Single-residue edits to a nanobody modeled against a DUF971 protein

The target was a DUF971 domain-containing protein from Chloroflexota.

Target sequence: MTTDQKQTPLDIAIDLKQSEVRIKWQDGHTSVYALDFLRKNCPCALCEEERKKAEATPMYVMSPDLANALGELDPSRPAEKVGQYALQFFWTDGHRSGIYTYAYLRQLG

Starting nanobody (VHH), numbered sequentially along the chain: DVQLQESGGGSVQAGGSLTLSCTASGLDIDFYTMGWYRQAPGKERELIATIDILGNPAYKDSVQGRFIITRDNTGDNTKSTVTLQMNRLKPEDTAVYYCNTTDFLTGEETWGQGTRVTVSS

Here is the predicted structure of the unmutated complex.
Amino acid sequence: MTTDQKQTPLDIAIDLKQSEVRIKWQDGHTSVYALDFLRKNCPCALCEEERKKAEATPMYVMSPDLANALGELDPSRPAEKVGQYALQFFWTDGHRSGIYTYAYLRQLG
Amino acid sequence: DVQLQESGGGSVQAGGSLTLSCTASGLDIDFYTMGWYRQAPGKERELIATIDILGNPAYKDSVQGRFIITRDNTGDNTKSTVTLQMNRLKPEDTAVYYCNTTDFLTGEETWGQGTRVTVSS
């Protein structure tokens, strides 16, 4: 019961002016995510592989696309719910393959 | 900057049906818990239905089984609506109906102007 409440959003604010996403969870916790943080933590396979390389090898130079990601969302459609379990963000750099589950978002902060 | 607008009110005979809709500007209501309230003449405003962002509804006992709250997502880039289907209407359902959201991050409530429903016997 309480574990499900920790990963169940009550509302989601996408604040393009402050460049952040805020989530109020059913357990009362509030998460605040900078947009560049979300972009750099995109859970898609390519982004995850880049982070794994950087973590395993301190001298590894991350790809320019990920290293220079600006964390800007399409203002006409910044995000969309995926089923009842996730969000998809639509970044201005064209990246949109990341599916951020609510469990993953809660793990991130 | 955030505005909610209700539509679909009107007059109907007892036993009839009406569908109310709620839309917003300045806010994507698909990401917020939404509620329907009503206020009958001389009475306090009462919450009658809610729908969370996952689509789970809850109802006050007086409308359970007769009213259906839903979210309508009609496409990737269309505006979201919240709908209250009201069936088997009774004269006691006569009221002004309001949609509402509370921003749980700020505590701010946003209300529409209301839509009048009159149920005649």

Every structure and ranking here was predicted from a modeled interface, not measured.

Candidate 1 carried p.Tyr32Val in CDR1 and ranked far worse than its parent, the starting design. Tyr32 had rested against Asp11 of the target, whereas the valine variant could not be placed reliably. A short, branched side chain probably could not cover the surface reached by the aromatic ring.

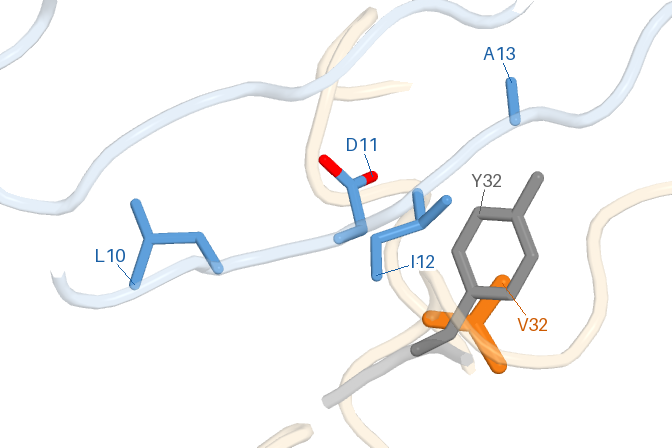
The p.Tyr32Val variant laid onto the parent's pose, with the old side chain in gray, the new one in orange and target residues Leu10, Asp11, Ile12 and Ala13 in blue. Throughout, dashed lines are the polar contacts of just the one model drawn; the text follows the consensus of the predictions, so the two can differ.

With p.Phe31Ile, also in CDR1, candidate 2 ranked far worse. Phe31 had touched target Ile12, Ile14, Ala79, Glu80 and Lys81, bridging two strands, while its backbone hydrogen-bonded to that of Ile12. Isoleucine gave no dependable model of the complex, suggesting that hydrophobicity alone could not replace the large, flat ring.

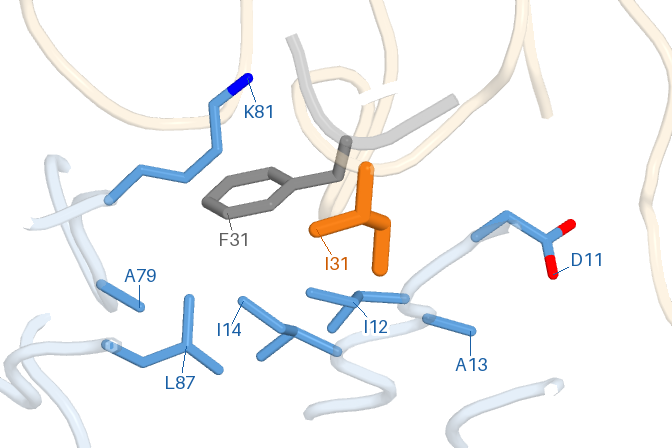
The p.Phe31Ile variant on the parent's pose, near target Ile12, Ile14, Ala79 and Lys81.

Candidate 3, p.Phe31Asp, ranked much worse than the parent. The ring's contacts with the two target strands gave way to an uncertain pose. Aspartate would have brought a charge next to target Ile12, Ile14 and Ala79, whose nonpolar side chains could offer little in return for the water it shed.

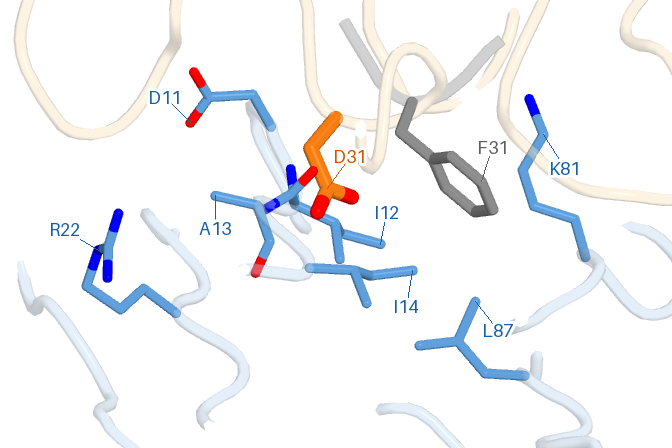
Overlay of p.Phe31Asp on the parent's pose, with target Ile12, Ile14, Lys81 and Leu87.

The edit p.Tyr32Asn left candidate 4 ranking far worse. Where tyrosine had lain against target Asp11, no trustworthy arrangement emerged for asparagine. Both side chains can donate hydrogen bonds, so the missing property was more likely the reach or breadth of the ring.

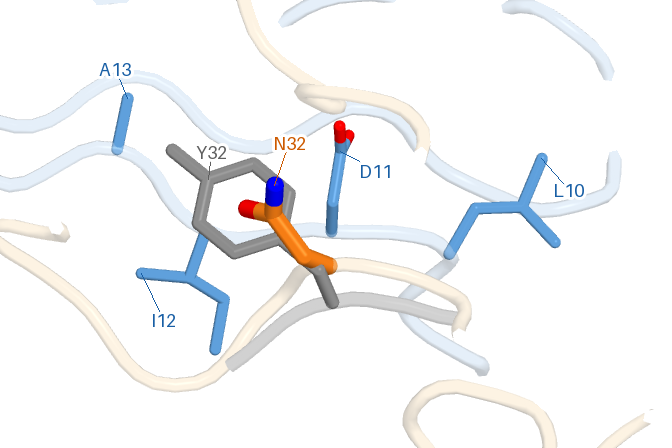
Target Leu10 to Ala13 beside p.Tyr32Asn, superimposed on the parent's pose.

Candidate 5 introduced p.Phe31Ser and ranked far worse. The parent's packing around target Ile12, Ile14 and Ala79 had no reliable counterpart in this variant, whose placement was unresolved. A small, polar serine would presumably have left most of that nonpolar patch uncovered.

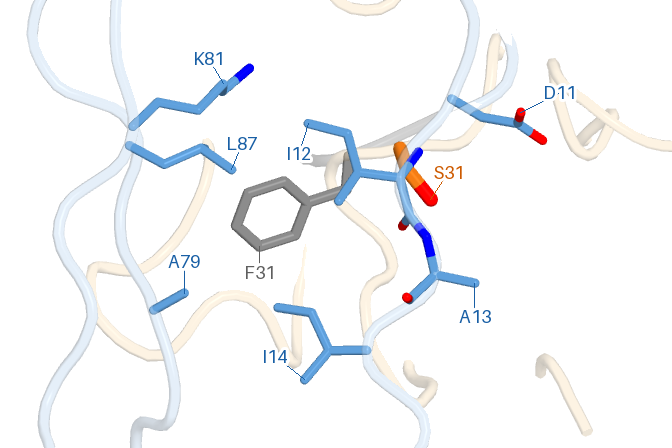
The p.Phe31Ser variant on the parent's pose, with target Ile12, Ile14, Ala79 and Lys81.

Candidate 6, bearing p.Asp30Gly in CDR1, ranked much worse. Asp30 had engaged target Lys81 through a salt bridge, packing and a hydrogen bond from the binder backbone. With glycine, the complex was not modeled with confidence. Loss of the charge pair was a plausible cause, although glycine may also have loosened the loop immediately before binder Phe31.

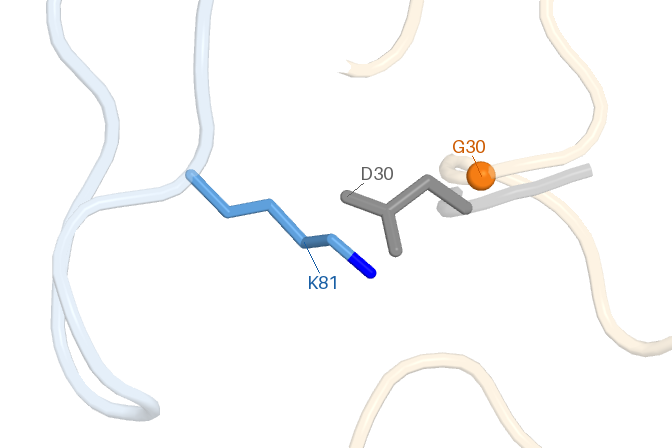
Close-up of p.Asp30Gly with target Lys81.

Candidate 7 carried p.Leu54Phe in CDR2 and ranked better than the parent. Leu54 had contacted only target Gln84, by packing and through a hydrogen bond from its own backbone. Phe54 gave up that bond but stayed against Gln84 and also reached target Pro9 and Tyr102. Aromatic rings pack well on proline and tyrosine, and this wider coverage, linking two loops and a helix, probably contributed to the gain.

Contacts changed elsewhere too. Binder Tyr32 gained target Ala13, and the backbone of binder Thr33 formed hydrogen bonds with the target's Leu10 backbone and with Asp11. Meanwhile, binder Asp30 stopped packing against Lys81, and binder Ile53 and Phe104 lost touch with Leu10. The benefit may therefore have come partly from a resettled interface. This candidate became the parent.

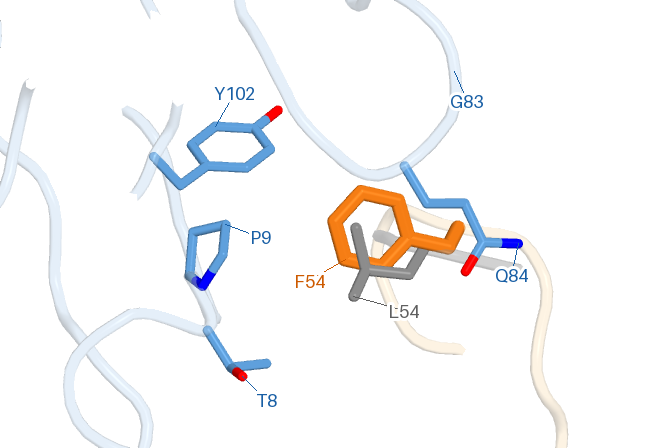
Close-up of p.Leu54Phe among target Thr8, Pro9, Gly83, Gln84 and Tyr102.

Applied to the new parent, p.Tyr32Asn made candidate 8 rank far worse. Tyr32 had by then been lying against both Asp11 and Ala13 of the target, and asparagine again yielded no credible pose. The added contacts in CDR2 apparently could not compensate for losing this CDR1 ring.

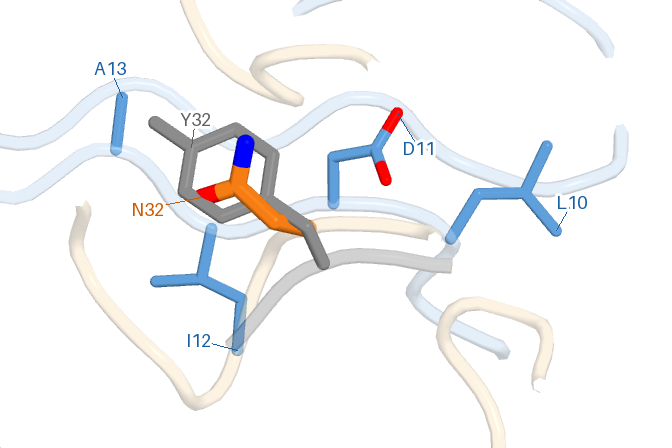
The p.Tyr32Asn variant laid onto the parent's pose, beside target Leu10 to Ala13.

Candidate 9, p.Phe31Leu, ranked far worse than the parent. Leucine still touched target Ile14 and Lys81, but lost the packing against Ile12, Ala79 and Glu80 as well as the backbone hydrogen bond with Ile12. Binder framework residue Arg71 no longer sat close to the like-charged target Lys81, yet any relief was evidently insufficient. The pattern suggested that phenylalanine both filled the site and held the binder backbone in position to pair with the target strand.

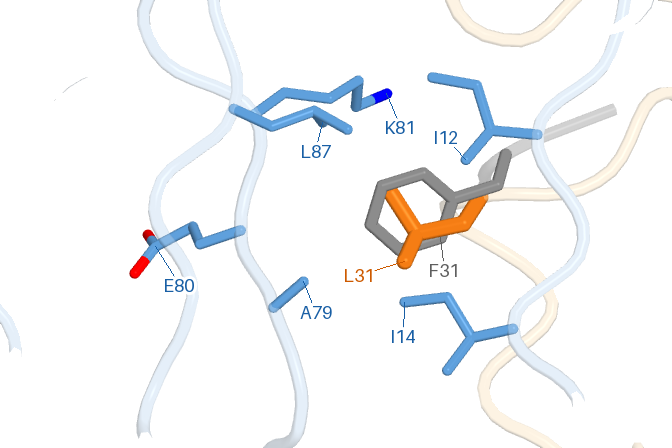
Close-up of p.Phe31Leu with target Ile12, Ile14, Ala79, Glu80, Lys81 and Leu87.

Candidate 10 repeated p.Phe31Ile, now alongside Phe54, and ranked much worse. As before, the ring's contacts spanning target Ile12 and Lys81 were replaced by an unreliable pose. Branching close to the backbone may have been awkward, but the leucine result pointed to loss of the ring as the shared problem.

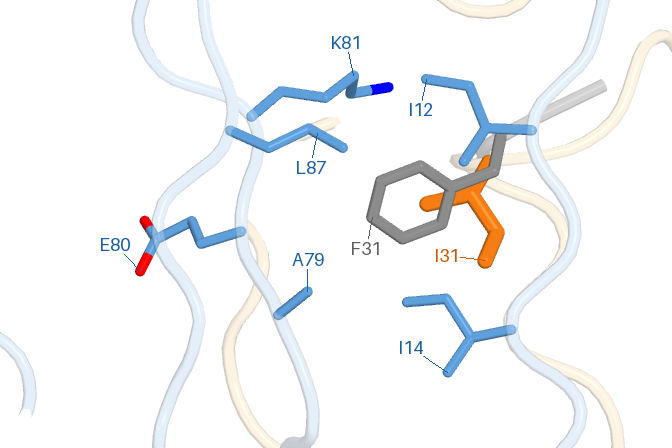
Target Ile12, Ile14, Ala79, Glu80, Lys81 and Leu87 around p.Phe31Ile.

With p.Tyr32Asp, candidate 11 ranked far worse. The edit removed the ring that had covered target Asp11 and Ala13, and no well-defined complex resulted. Repulsion from Asp11 may have added to the cost, although uncharged valine and asparagine had also fared badly at this position.

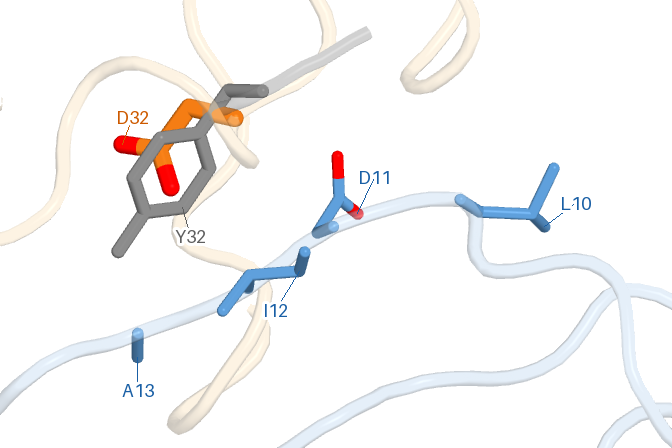
Overlay of p.Tyr32Asp on the parent's pose, with target Leu10 to Ala13.

Candidate 12 contained p.Phe31Pro and ranked far worse than the parent. Its position on the target remained uncertain. Proline lacks both the aromatic ring that had bridged the target strands and a backbone amide hydrogen, and it restricts the shape of a loop. It may thus have disturbed the backbone pairing with target Ile12 as well as the packing.

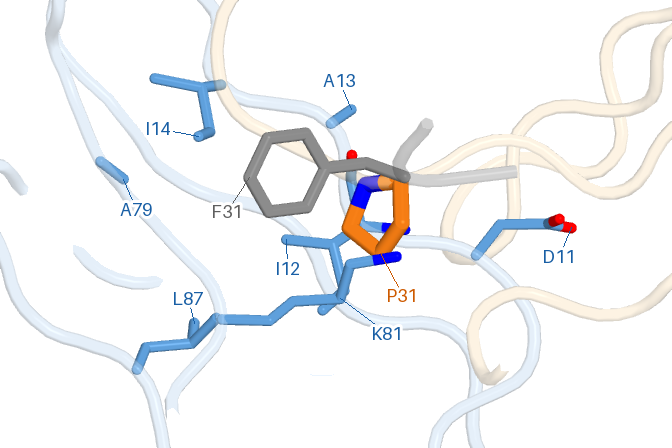
The p.Phe31Pro variant on the parent's pose, near target Ile12, Ile14, Ala79 and Lys81.

The CDR2 edit p.Ile53Glu gave candidate 13, which ranked much worse. Ile53 had nestled against target Pro9 and Ile12, with its backbone hydrogen-bonded to Lys81, but the glutamate variant had no convincing placement. Despite the nearby lysine, this side chain appeared to face a nonpolar surface poorly suited to a carboxylate.

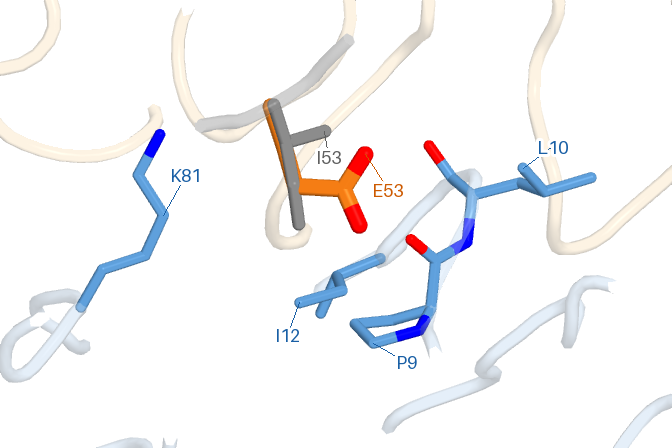
Overlay of p.Ile53Glu on the parent's pose, with target Pro9, Leu10, Ile12 and Lys81.

Candidate 14, with p.Thr33Phe in CDR1, ranked far worse. The Thr33 hydroxyl had hydrogen-bonded to the backbone of target Leu10, while its main chain bonded to Leu10 and Asp11. No reliable pose was found with phenylalanine, which has no hydroxyl and was probably too bulky for a place where the two chains ran so close together.

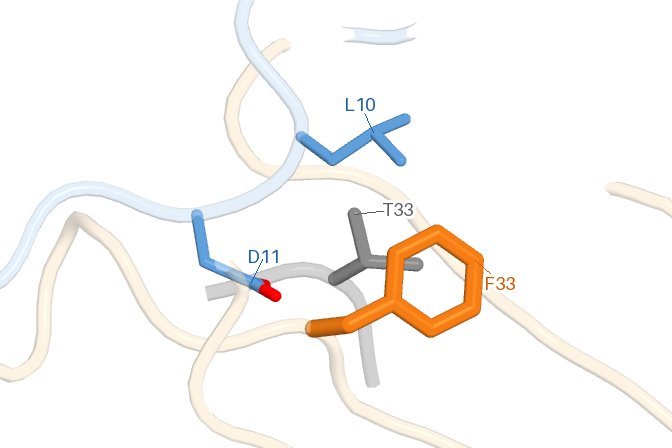
The p.Thr33Phe variant superimposed on the parent's pose, beside target Leu10 and Asp11.

Candidate 15 carried p.Ile53Met and ranked worse than the parent. Methionine preserved the contacts with target Pro9 and Ile12 and the backbone hydrogen bond to Lys81, and it added packing against Lys81. The contacts alone did not explain the decline. One possibility was that flexible methionine cost more to hold in place than compact, branched isoleucine.

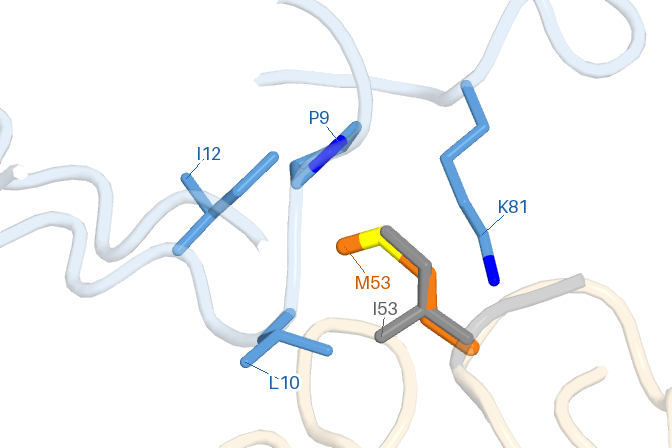
Close-up of p.Ile53Met with target Pro9, Leu10, Ile12 and Lys81.

Candidate 16, with p.Thr106Ile in CDR3, ranked better. Neither threonine nor isoleucine made a persistent contact with the target, so direct interactions did not account for the gain. Exchanging a polar branched side chain for a nonpolar one might have altered the local packing or shape of CDR3, but this remained conjecture. The candidate became the parent, carrying p.Leu54Phe/p.Thr106Ile.

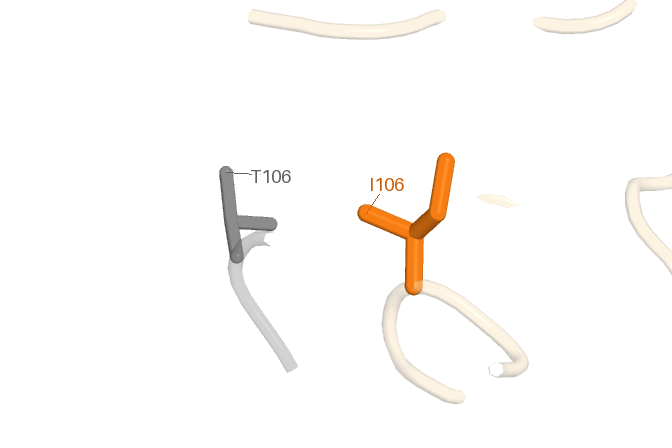
The site of p.Thr106Ile, with the previous binder laid onto the new pose and no target residue near enough to be drawn.

The edit p.Phe54Gln made candidate 17 rank far worse than this parent. Phe54 had spanned target Pro9, Gln84 and Tyr102, whereas glutamine left the complex poorly determined. Since leucine had supported a defined pose and phenylalanine had improved on it, the position seemed to favor a nonpolar side chain, particularly a broad one.

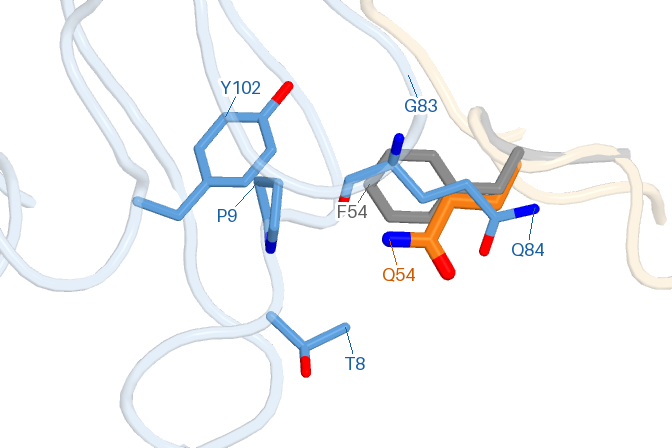
The p.Phe54Gln variant on the parent's pose, near target Pro9, Gln84 and Tyr102.

Candidate 18, p.Phe31Tyr, ranked far worse. The nanobody adopted a different pose, in which Tyr31 made no lasting contact with the target, forfeiting both the packing across two strands and the backbone bond with target Ile12. Tyrosine differs from phenylalanine by only a hydroxyl, so the original site probably lacked either the room or a hydrogen-bonding partner for that group.

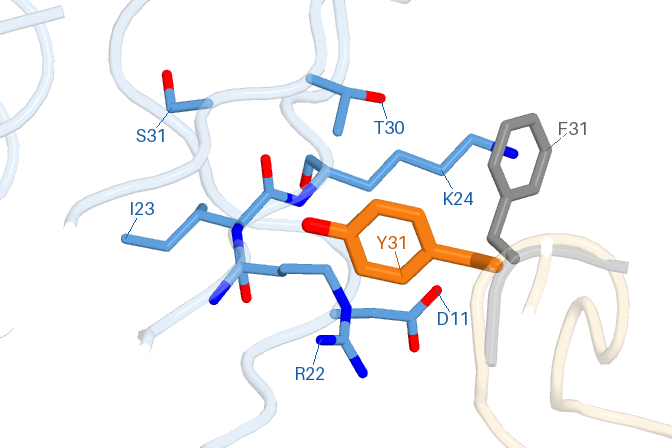
The site of p.Phe31Tyr, with the parent laid onto the new pose, near target Asp11, Arg22, Ile23, Lys24, Thr30 and Ser31.

Candidate 19 brought p.Ile53Met into the parent containing Ile106 and ranked worse. Met53 kept isoleucine's contacts with target Pro9, Ile12 and Lys81 and additionally touched Leu10 and Asp11. However, the pose shifted, and binder Asp30 lost its salt bridge to Lys81. That loss may have contributed, but methionine had also ranked worse earlier with the bridge intact, so a poorer fit of the longer side chain was the more general inference.

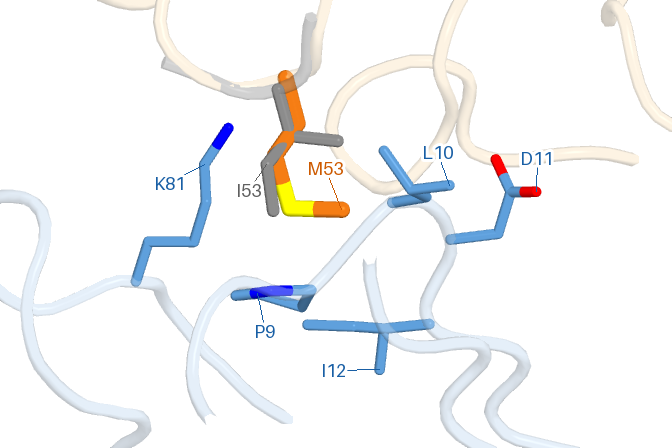
Close-up of p.Ile53Met among target Pro9, Leu10, Asp11, Ile12 and Lys81.

The best design overall was candidate 16, p.Leu54Phe/p.Thr106Ile. It ranked far better than the starting nanobody, and its interface was predicted with confidence.

Final sequence: DVQLQESGGGSVQAGGSLTLSCTASGLDIDFYTMGWYRQAPGKERELIATIDIFGNPAYKDSVQGRFIITRDNTGDNTKSTVTLQMNRLKPEDTAVYYCNTTDFLIGEETWGQGTRVTVSS

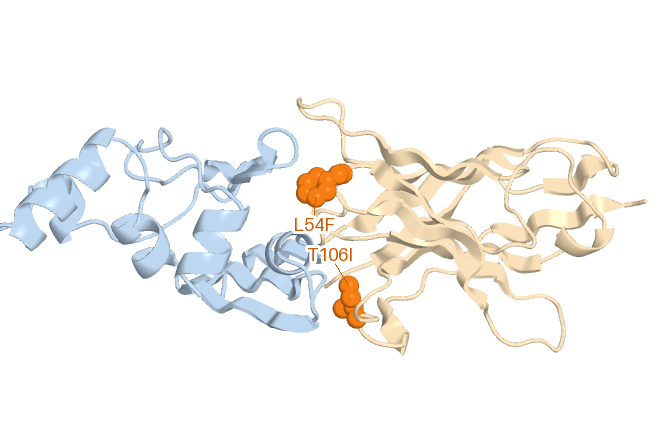
The whole final complex, with the target in pale blue, the binder in pale orange and the side chains changed by p.Leu54Phe/p.Thr106Ile as orange spheres.

Taken together, the predictions favored a binder whose CDR1 lay closely along the target strand from Leu10 to Ile14. Binder position 31 called for phenylalanine, bridging that strand and the one carrying Ala79 to Lys81; even leucine and tyrosine ranked far worse. Around it, the models favored an acidic Asp30 opposite target Lys81, an aromatic Tyr32 over target Asp11 and Ala13, and a small, hydroxyl-bearing Thr33 against the backbone of target Leu10.

In CDR2, the predictions favored nonpolar side chains of particular shapes: branched isoleucine at position 53 against target Pro9 and Ile12, and phenylalanine at position 54 across target Pro9, Gln84 and Tyr102. CDR3 contributed less direct contact in the final model, with Asp103 touching target Leu10, while isoleucine was preferred at binder position 106 for reasons the contacts did not reveal. The changes to avoid, according to the predictions, were replacing either aromatic side chain at binder positions 31 and 32, putting glycine at 30 or a bulky ring at 33, and introducing charged or polar side chains at 53 or 54. Methionine at 53 was also disfavored, showing that touching more of the target did not by itself improve predicted binding.